Editing a nanobody against the zebrafish TRAF6 MATH domain

The target is the MATH domain of TNF receptor-associated factor 6 (TRAF6) from Danio rerio.

Target sequence: QGIYVWRVENFSHHLRNQEAGQPIVLHSPPFYTGRPGYKLCLRLHLQTPSAPRCSNFISLFVHTMQGEFDSQLSWPLQGTIRLAVLDQVEGQHHIEVMETKPDLQAFQRPTVMRNPKGFGYVTFLHLQALRQRGFVKEDVLLVRCEV

Starting nanobody, numbered sequentially along the chain: QWQLVESGGGLVQAGGSLRLSCTASGFTLSFFSAAWYRQTAGNEREWVAFISRSGSTDYAKSVKGRFTISRDNAKNTVYLQMNSLKPEDTAVYYCATFGPRLPDSKRNDYWGQGTPVTVSS

Modelled complex:
Amino acid sequence: QGIYVWRVENFSHHLRNQEAGQPIVLHSPPFYTGRPGYKLCLRLHLQTPSAPRCSNFISLFVHTMQGEFDSQLSWPLQGTIRLAVLDQVEGQHHIEVMETKPDLQAFQRPTVMRNPKGFGYVTFLHLQALRQRGFVKEDVLLVRCEV
Amino acid sequence: QWQLVESGGGLVQAGGSLRLSCTASGFTLSFFSAAWYRQTAGNEREWVAFISRSGSTDYAKSVKGRFTISRDNAKNTVYLQMNSLKPEDTAVYYCATFGPRLPDSKRNDYWGQGTPVTVSS
Repeated sequence: QGIYVWRVENFSHHLRNQEAGQPIVLHSPPFYTGRPGYKLCLRLHLQTPSAPRCSNFISLFVHTMQGEFDSQLSWPLQGTIRLAVLDQVEGQHHIEVMETKPDLQAFQRPTVMRNPKGFGYVTFLHLQALRQRGFVKEDVLLVRCEV
Repeated sequence: QWQLVESGGGLVQAGGSLRLSCTASGFTLSFFSAAWYRQTAGNEREWVAFISRSGSTDYAKSVKGRFTISRDNAKNTVYLQMNSLKPEDTAVYYCATFGPRLPDSKRNDYWGQGTPVTVSS
């Protein structure tokens, strides 16, 4: 339907590792934007406390993947992508928007199973804000992607 | 040539207010998220506030309820309204903007040169 919600489970475990300075990189299950549609996945980073200008941010990126409909789709992928981290208590979601860029390999038909070039925001949501608000509930963070 | 220019800093008594402005030139601010940081001598820059392109806002615990980040895309400007100022808010305040990019690219990040704020007791 063009909307996918990624459940990032065991989130406190990832936070403890980030606080210890370990790099955290997570990939979502693949999803389709429709039938026919593009196959995508999300990549989430927890930026370490020592990162010089993006310390303690969640980074969030979209990656194209080889999908069953690729031969009948237009390439590069074009459009507006909306990314959100959902507020599970008050419903005031943290939302960001980006436009695809047709000249980037990130949006071309991938030649390997997952396009290694993603596109997104390094400074998507600060972890201090995440700790203050109801983004994590029952140890799950919800990440929404709309294409 | 692109740049961000902060203004509105200065000396203010505790309990007072200031409004900082950050105006972009050479690029269109509406395509970027924005943040304010602050720095005291000998310390790392500290995140203060964030606003997304969609208008989502978040604040550091130390300023929540006292500071408000906002944007006026028609004026290509981001603001930080600082109320109930404390001596602990004394710092150089920096504006930053962030665009979407590849994970390891440093493109689409712009920083200003800073505006000093001093809060006297």

Nothing here is measured in a lab: both the structures and the effects of the edits are computed predictions.

The first candidate, G99I + P100Y, is predicted to diminish binding sharply relative to the starting design, our initial baseline. Both edits sit in the binder's CDR3 loop. There G99 only grazes target G120 and Y121, while P100 rests against target M98, F119 and Y121. The edited binder cannot be placed reliably, so its contacts are unknown. Tyrosine may be too large for the hydrophobic patch that holds proline, but its effect cannot be separated from that of the isoleucine. Neither edit is kept.

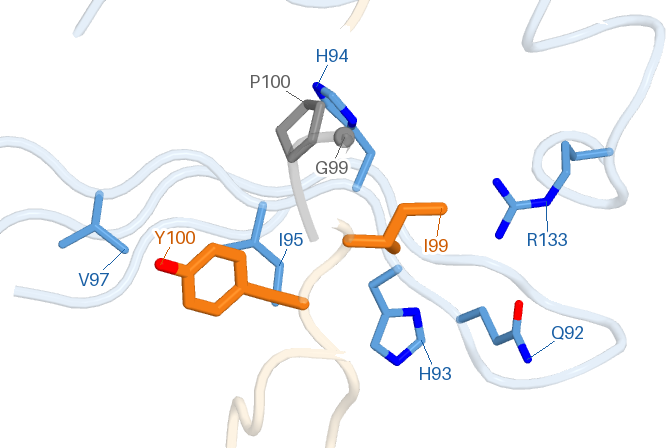
G99I + P100Y, with the old binder laid onto the new pose, showing old side chains in gray, new ones in orange and target residues, including H93, H94 and I95, in blue. The close-ups each come from a single predicted structure, whose polar contacts are dashed; some don't hold up in repeat predictions, and the text doesn't count them.

With F50E + R101Y, predicted binding also diminishes greatly. In the baseline, F50 of CDR2 lies against target F57 and H94, and R101 of CDR3 touches target V122 while forming a backbone-to-backbone hydrogen bond with target G120. No dependable pose emerges for this candidate. Putting a charged glutamate against aromatic rings is a plausible cost, though the paired edit leaves that an inference. The baseline stands.

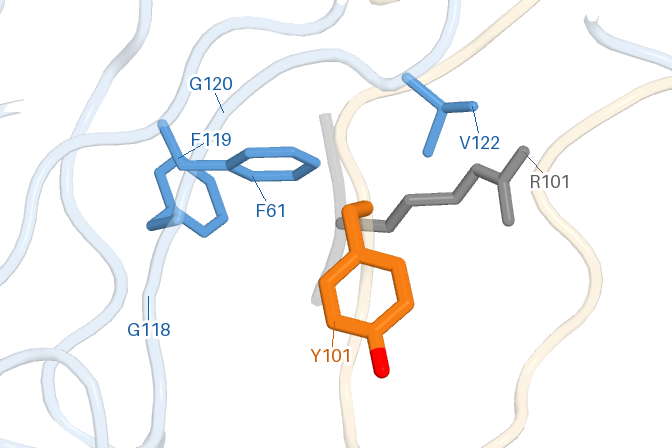
Binder edit R101Y, shown with target F61, G118, F119, G120 and V122.

P100A + R101I leaves predicted binding about the same. Binder A100 meets the same target residues as proline did, M98, F119 and Y121, and I101 keeps both the backbone bond to target G120 and the contact with V122. Elsewhere the changes include a new salt bridge from binder D104 to target K117 and a lost contact between binder P103 and target R43. It appears that a small side chain is enough at 100 and that 101 does not need a positive charge. The edits are not carried forward.

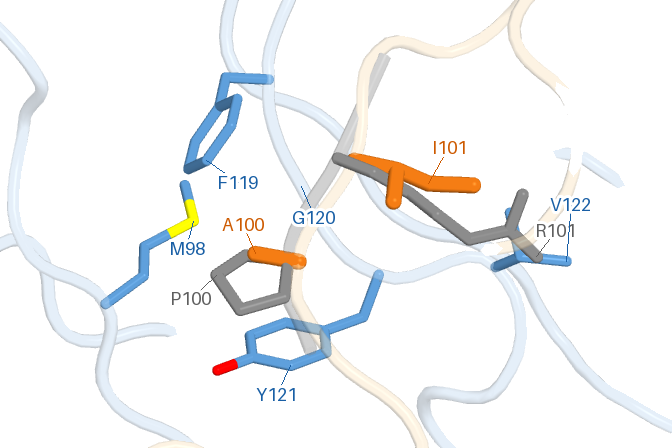
Binder edits P100A + R101I, shown with target M98, F119, G120, Y121 and V122.

R53Y + F98R is predicted to diminish binding severely. The binder's R53, in CDR2, lies along a target strand, where it makes hydrogen bonds involving the backbone with E96 and V97 and a salt bridge with E99. Binder F98, in CDR3, leans on target T123. The new pose is too uncertain to read. Tyrosine cannot form the salt bridge, which may explain part of the loss, but the new charge at 98 could also matter. Both edits are dropped.

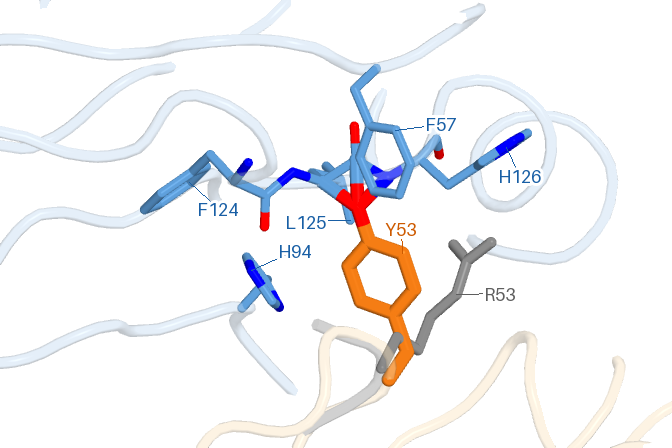
Binder edit R53Y, with the old binder laid onto the new pose and target F57, H94, F124, L125 and H126 drawn.

For S33Y + P103T, the prediction is greatly diminished binding. Binder S33, in CDR1, sits just within reach of target E96 and Y121, and P103, in CDR3, nestles against target R43, F61 and G118. This candidate has no trustworthy placement either. A tyrosine might crowd the space around 33, or threonine might reshape a loop that proline holds rigid. The baseline is unchanged.

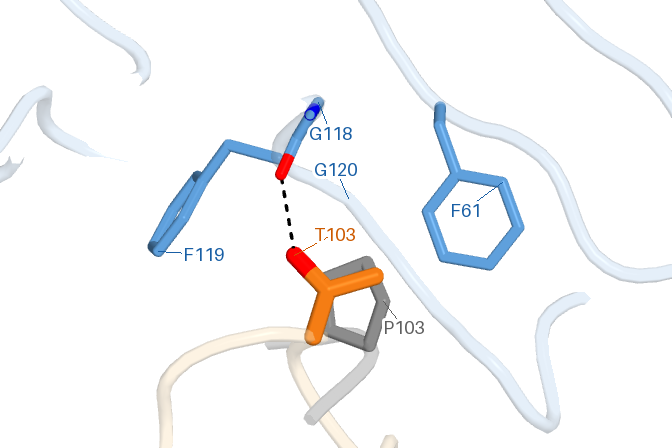
Binder edit P103T, with the old binder laid onto the new pose and target F61, G118, F119 and G120 drawn.

The CDR2 pair S52W + Y59N is expected to diminish binding by a wide margin. Before the edits, binder S52 hydrogen-bonds to the backbone of target I95, and the backbone of binder Y59 bonds to target Q132. Afterward the binder's position is uncertain. Tryptophan replaces a small hydroxyl group with a large ring right beside the target's main chain, which seems a likely problem, although Y59N may contribute. Neither edit is retained.

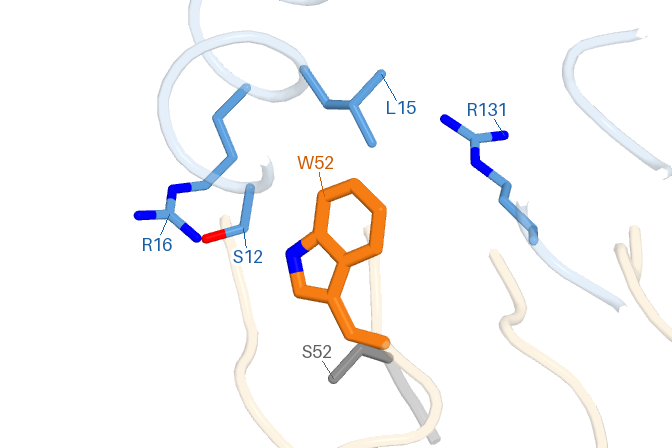
Binder edit S52W, with the old binder laid onto the new pose and target S12, L15, R16 and R131 drawn.

T28D + R101G is predicted to boost binding slightly. Binder position 28, in CDR1, makes no consistent target contact as either threonine or aspartate. At binder position 101, glycine gives up the contact with target V122 but keeps the bond to target G120, since a backbone hydrogen bond needs no side chain. These contacts do not explain the small gain. Both edits enter the baseline.

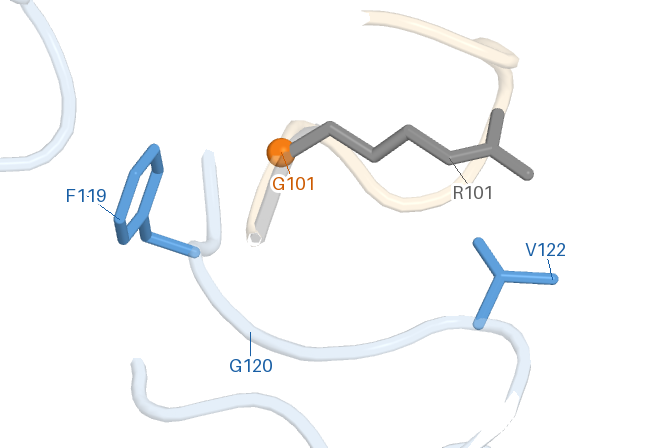
Binder edit R101G, shown with target F119, G120 and V122.

Against this new baseline, S54R + G101T is predicted to diminish binding. Binder S54, in CDR2, touches target I95. Arginine extends that contact to target V97, but it also brings its positive charge close to target R82. Binder T101 keeps the backbone bond to target G120. Elsewhere, the backbone of binder K106 gains a bond to target R53, and binder P103 loses touch with target R43. Repulsion between the arginines is a reasonable, unproven explanation, and the candidate is set aside.

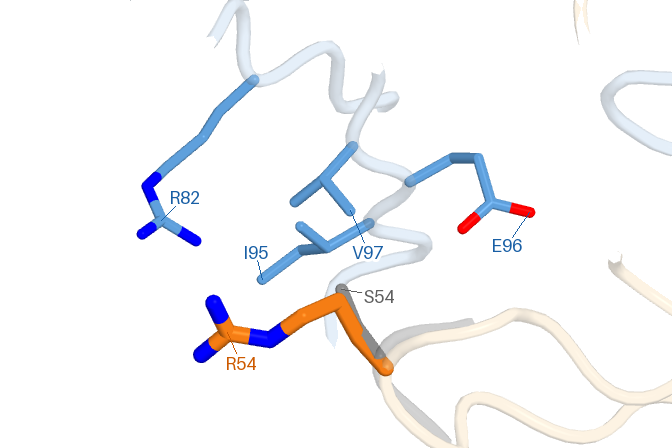
Binder edit S54R, shown with target R82, I95, E96 and V97.

P100F + D109E, both in CDR3, strongly diminishes predicted binding. Phenylalanine keeps proline's contacts with target M98, F119 and Y121 and also reaches target E99 and K101. Binder E109 preserves the salt bridge that D109 makes with target R53. In CDR2, however, binder R53 no longer packs against target V97, and binder S54 parts from target I95. A large ring at 100 may shift the neighboring loop on its strand, which would fit the earlier loss with P100Y, though neither aromatic is tested alone. Wider contact at the edited residue need not mean a better interface, and the baseline stays.

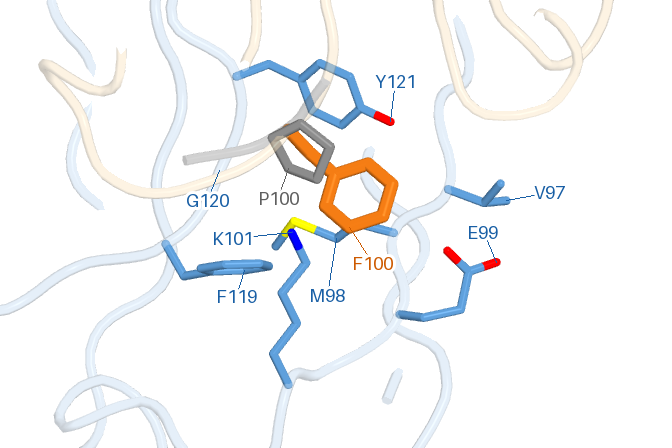
Binder edit P100F, shown with target residues including M98, E99, K101, F119 and Y121.

L102E + P103L, also in CDR3, is predicted to boost binding greatly. Binder L102 only brushes target F61, G118 and V122, whereas E102 lies against target L104, A106 and K117 and hydrogen-bonds to the backbone of Q105 and A106. Those last two residues begin a short helical turn, where exposed backbone NH groups typically suit a carboxylate. Binder L103 retains proline's contacts with target R43, F61 and G118 and adds a backbone-to-backbone bond with G118. Unlike proline, leucine has an amide hydrogen to donate. Either edit or both could account for the gain, and both join the baseline.

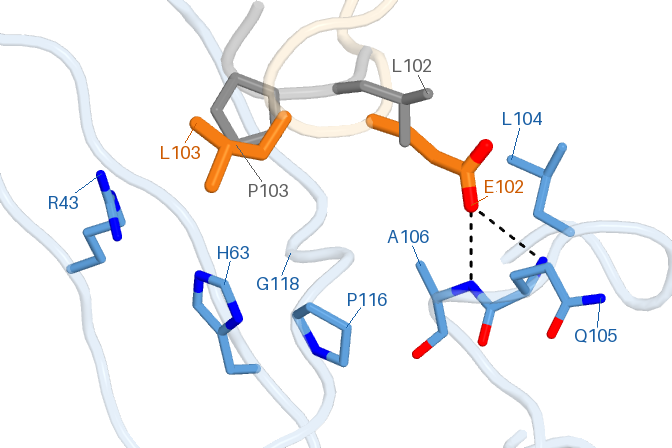
Binder edits L102E + P103L, shown with target residues including R43, L104, Q105, A106 and G118.

D58N + G101Y brings a slight boost in predicted binding. In CDR2, binder N58 keeps aspartate's hydrogen bond to target H94 and its contact with A129, while the salt bridge to target R133 becomes a hydrogen bond. Binder Y101 holds the backbone bond to target G120 and restores a contact with V122. That extra packing may help, but the edits are not separated. A negative charge at 58 at least seems dispensable. This candidate becomes the baseline.

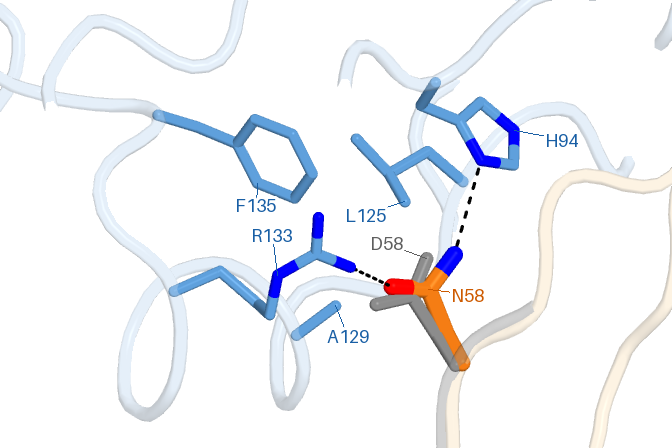
Binder edit D58N, shown with target H94, L125, A129, R133 and F135.

After F98L + G99F, predicted binding is essentially unchanged. Binder L98 only skims target T123, where phenylalanine sat firmly, and F99 makes little contact with target G120 and Y121 despite its size. Other contacts shift: for example, binder S33 gains a hydrogen bond to target E96 while binder S52 loses its bond to target I95. The gains and losses may cancel. Position 99 evidently can accept a large residue, at least beside a smaller one at 98. The baseline is kept.

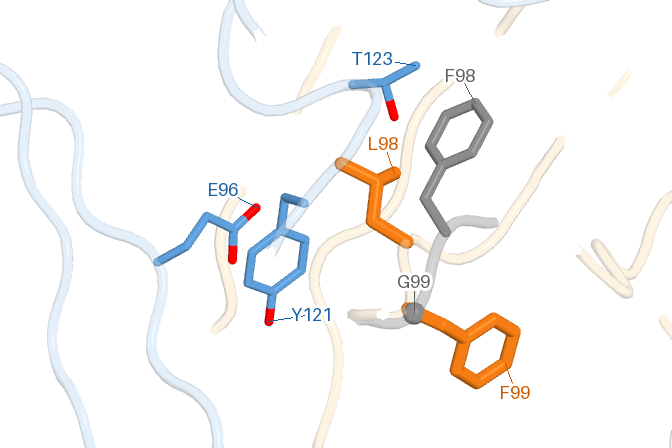
Binder edits F98L + G99F, shown with target E96, Y121 and T123.

Y101A + L103D likewise makes little difference to predicted binding. Alanine gives up the contact with target V122, and aspartate trades leucine's packing against target R43, F61 and G118 for a salt bridge with target K117. The backbone bonds to target G120 and G118 both survive. This suggests that the stretch depends mainly on its backbone, though the salt bridge may also be making up for lost packing. Neither edit is adopted.

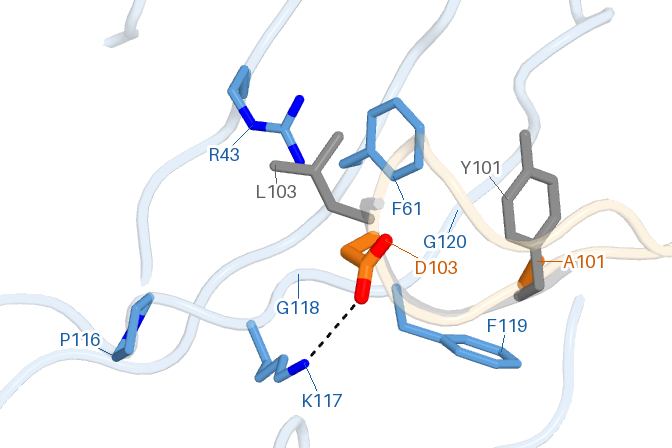
Binder edits Y101A + L103D, shown with target residues including R43, F61, K117, G118 and G120.

S33Y + S52N is predicted to diminish binding steeply. Locally the contacts look richer: where binder S33 hardly reaches the target, Y33 presses against target E96, Y121 and T123 and hydrogen-bonds to T123 and F124. Binder N52 keeps the bond to the backbone of target I95 and also touches E96. The rest of CDR2 rearranges, however. Binder R53 loses its packing against target V97, S56 loses its bond to target H93, and S54 exchanges packing for a hydrogen bond at target I95. Both candidates containing S33Y fare badly, so the ring may disturb how CDR2 sits, but both candidates that replace S52 fare badly too. The edits are discarded.

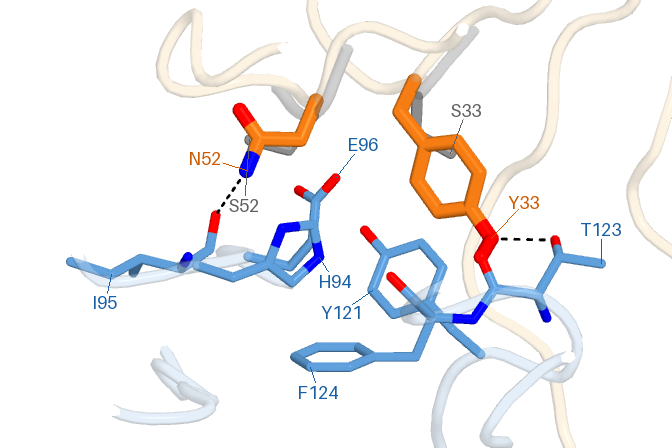
Binder edits S33Y + S52N, shown with target H94, I95, E96, Y121, T123 and F124.

The best design overall carries T28D + D58N + R101Y + L102E + P103L, which together are predicted to boost binding greatly over the start.

Final sequence: QWQLVESGGGLVQAGGSLRLSCTASGFDLSFFSAAWYRQTAGNEREWVAFISRSGSTNYAKSVKGRFTISRDNAKNTVYLQMNSLKPEDTAVYYCATFGPYELDSKRNDYWGQGTPVTVSS

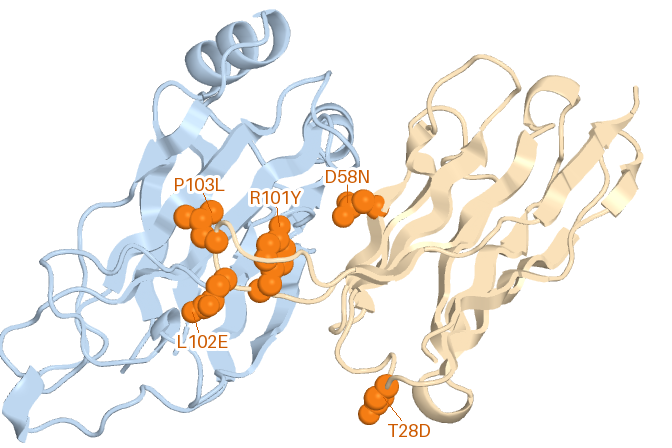
The whole final complex, with the target in pale blue, the binder in pale orange and the side chains that differ from the start as orange spheres.

The predictions favor a binder that hydrogen-bonds to this target's backbone through both CDR2 and CDR3. In CDR3, binder positions 101 and 103 pair with target G120 and G118. The largest gain comes with a glutamate at 102, which reaches the backbone of target Q105 and A106, together with a leucine at 103, whose backbone can donate a hydrogen bond. Aspartate also appears to serve at 103, and 101 accepts side chains from glycine to tyrosine. At 100, a compact proline or alanine suits target M98, F119 and Y121.

In CDR2, the favored designs keep small polar serines at 52, 54 and 56 along target H93 to I95, an arginine at 53 for target E99, an aromatic F50 against target H94, and asparagine or aspartate at 58 for target H94 and R133. Binder framework residues W47 and K61 add contacts around target Q128, though neither is varied.

Because the edits come in pairs, the warnings are inferences. The predictions argue against large rings at binder positions 33, 52 and 100, a positive charge at 54 near target R82, a charge in place of F50 or F98, and giving up the binder's R53. They tend to favor added contacts that leave CDR2 seated along the target strand.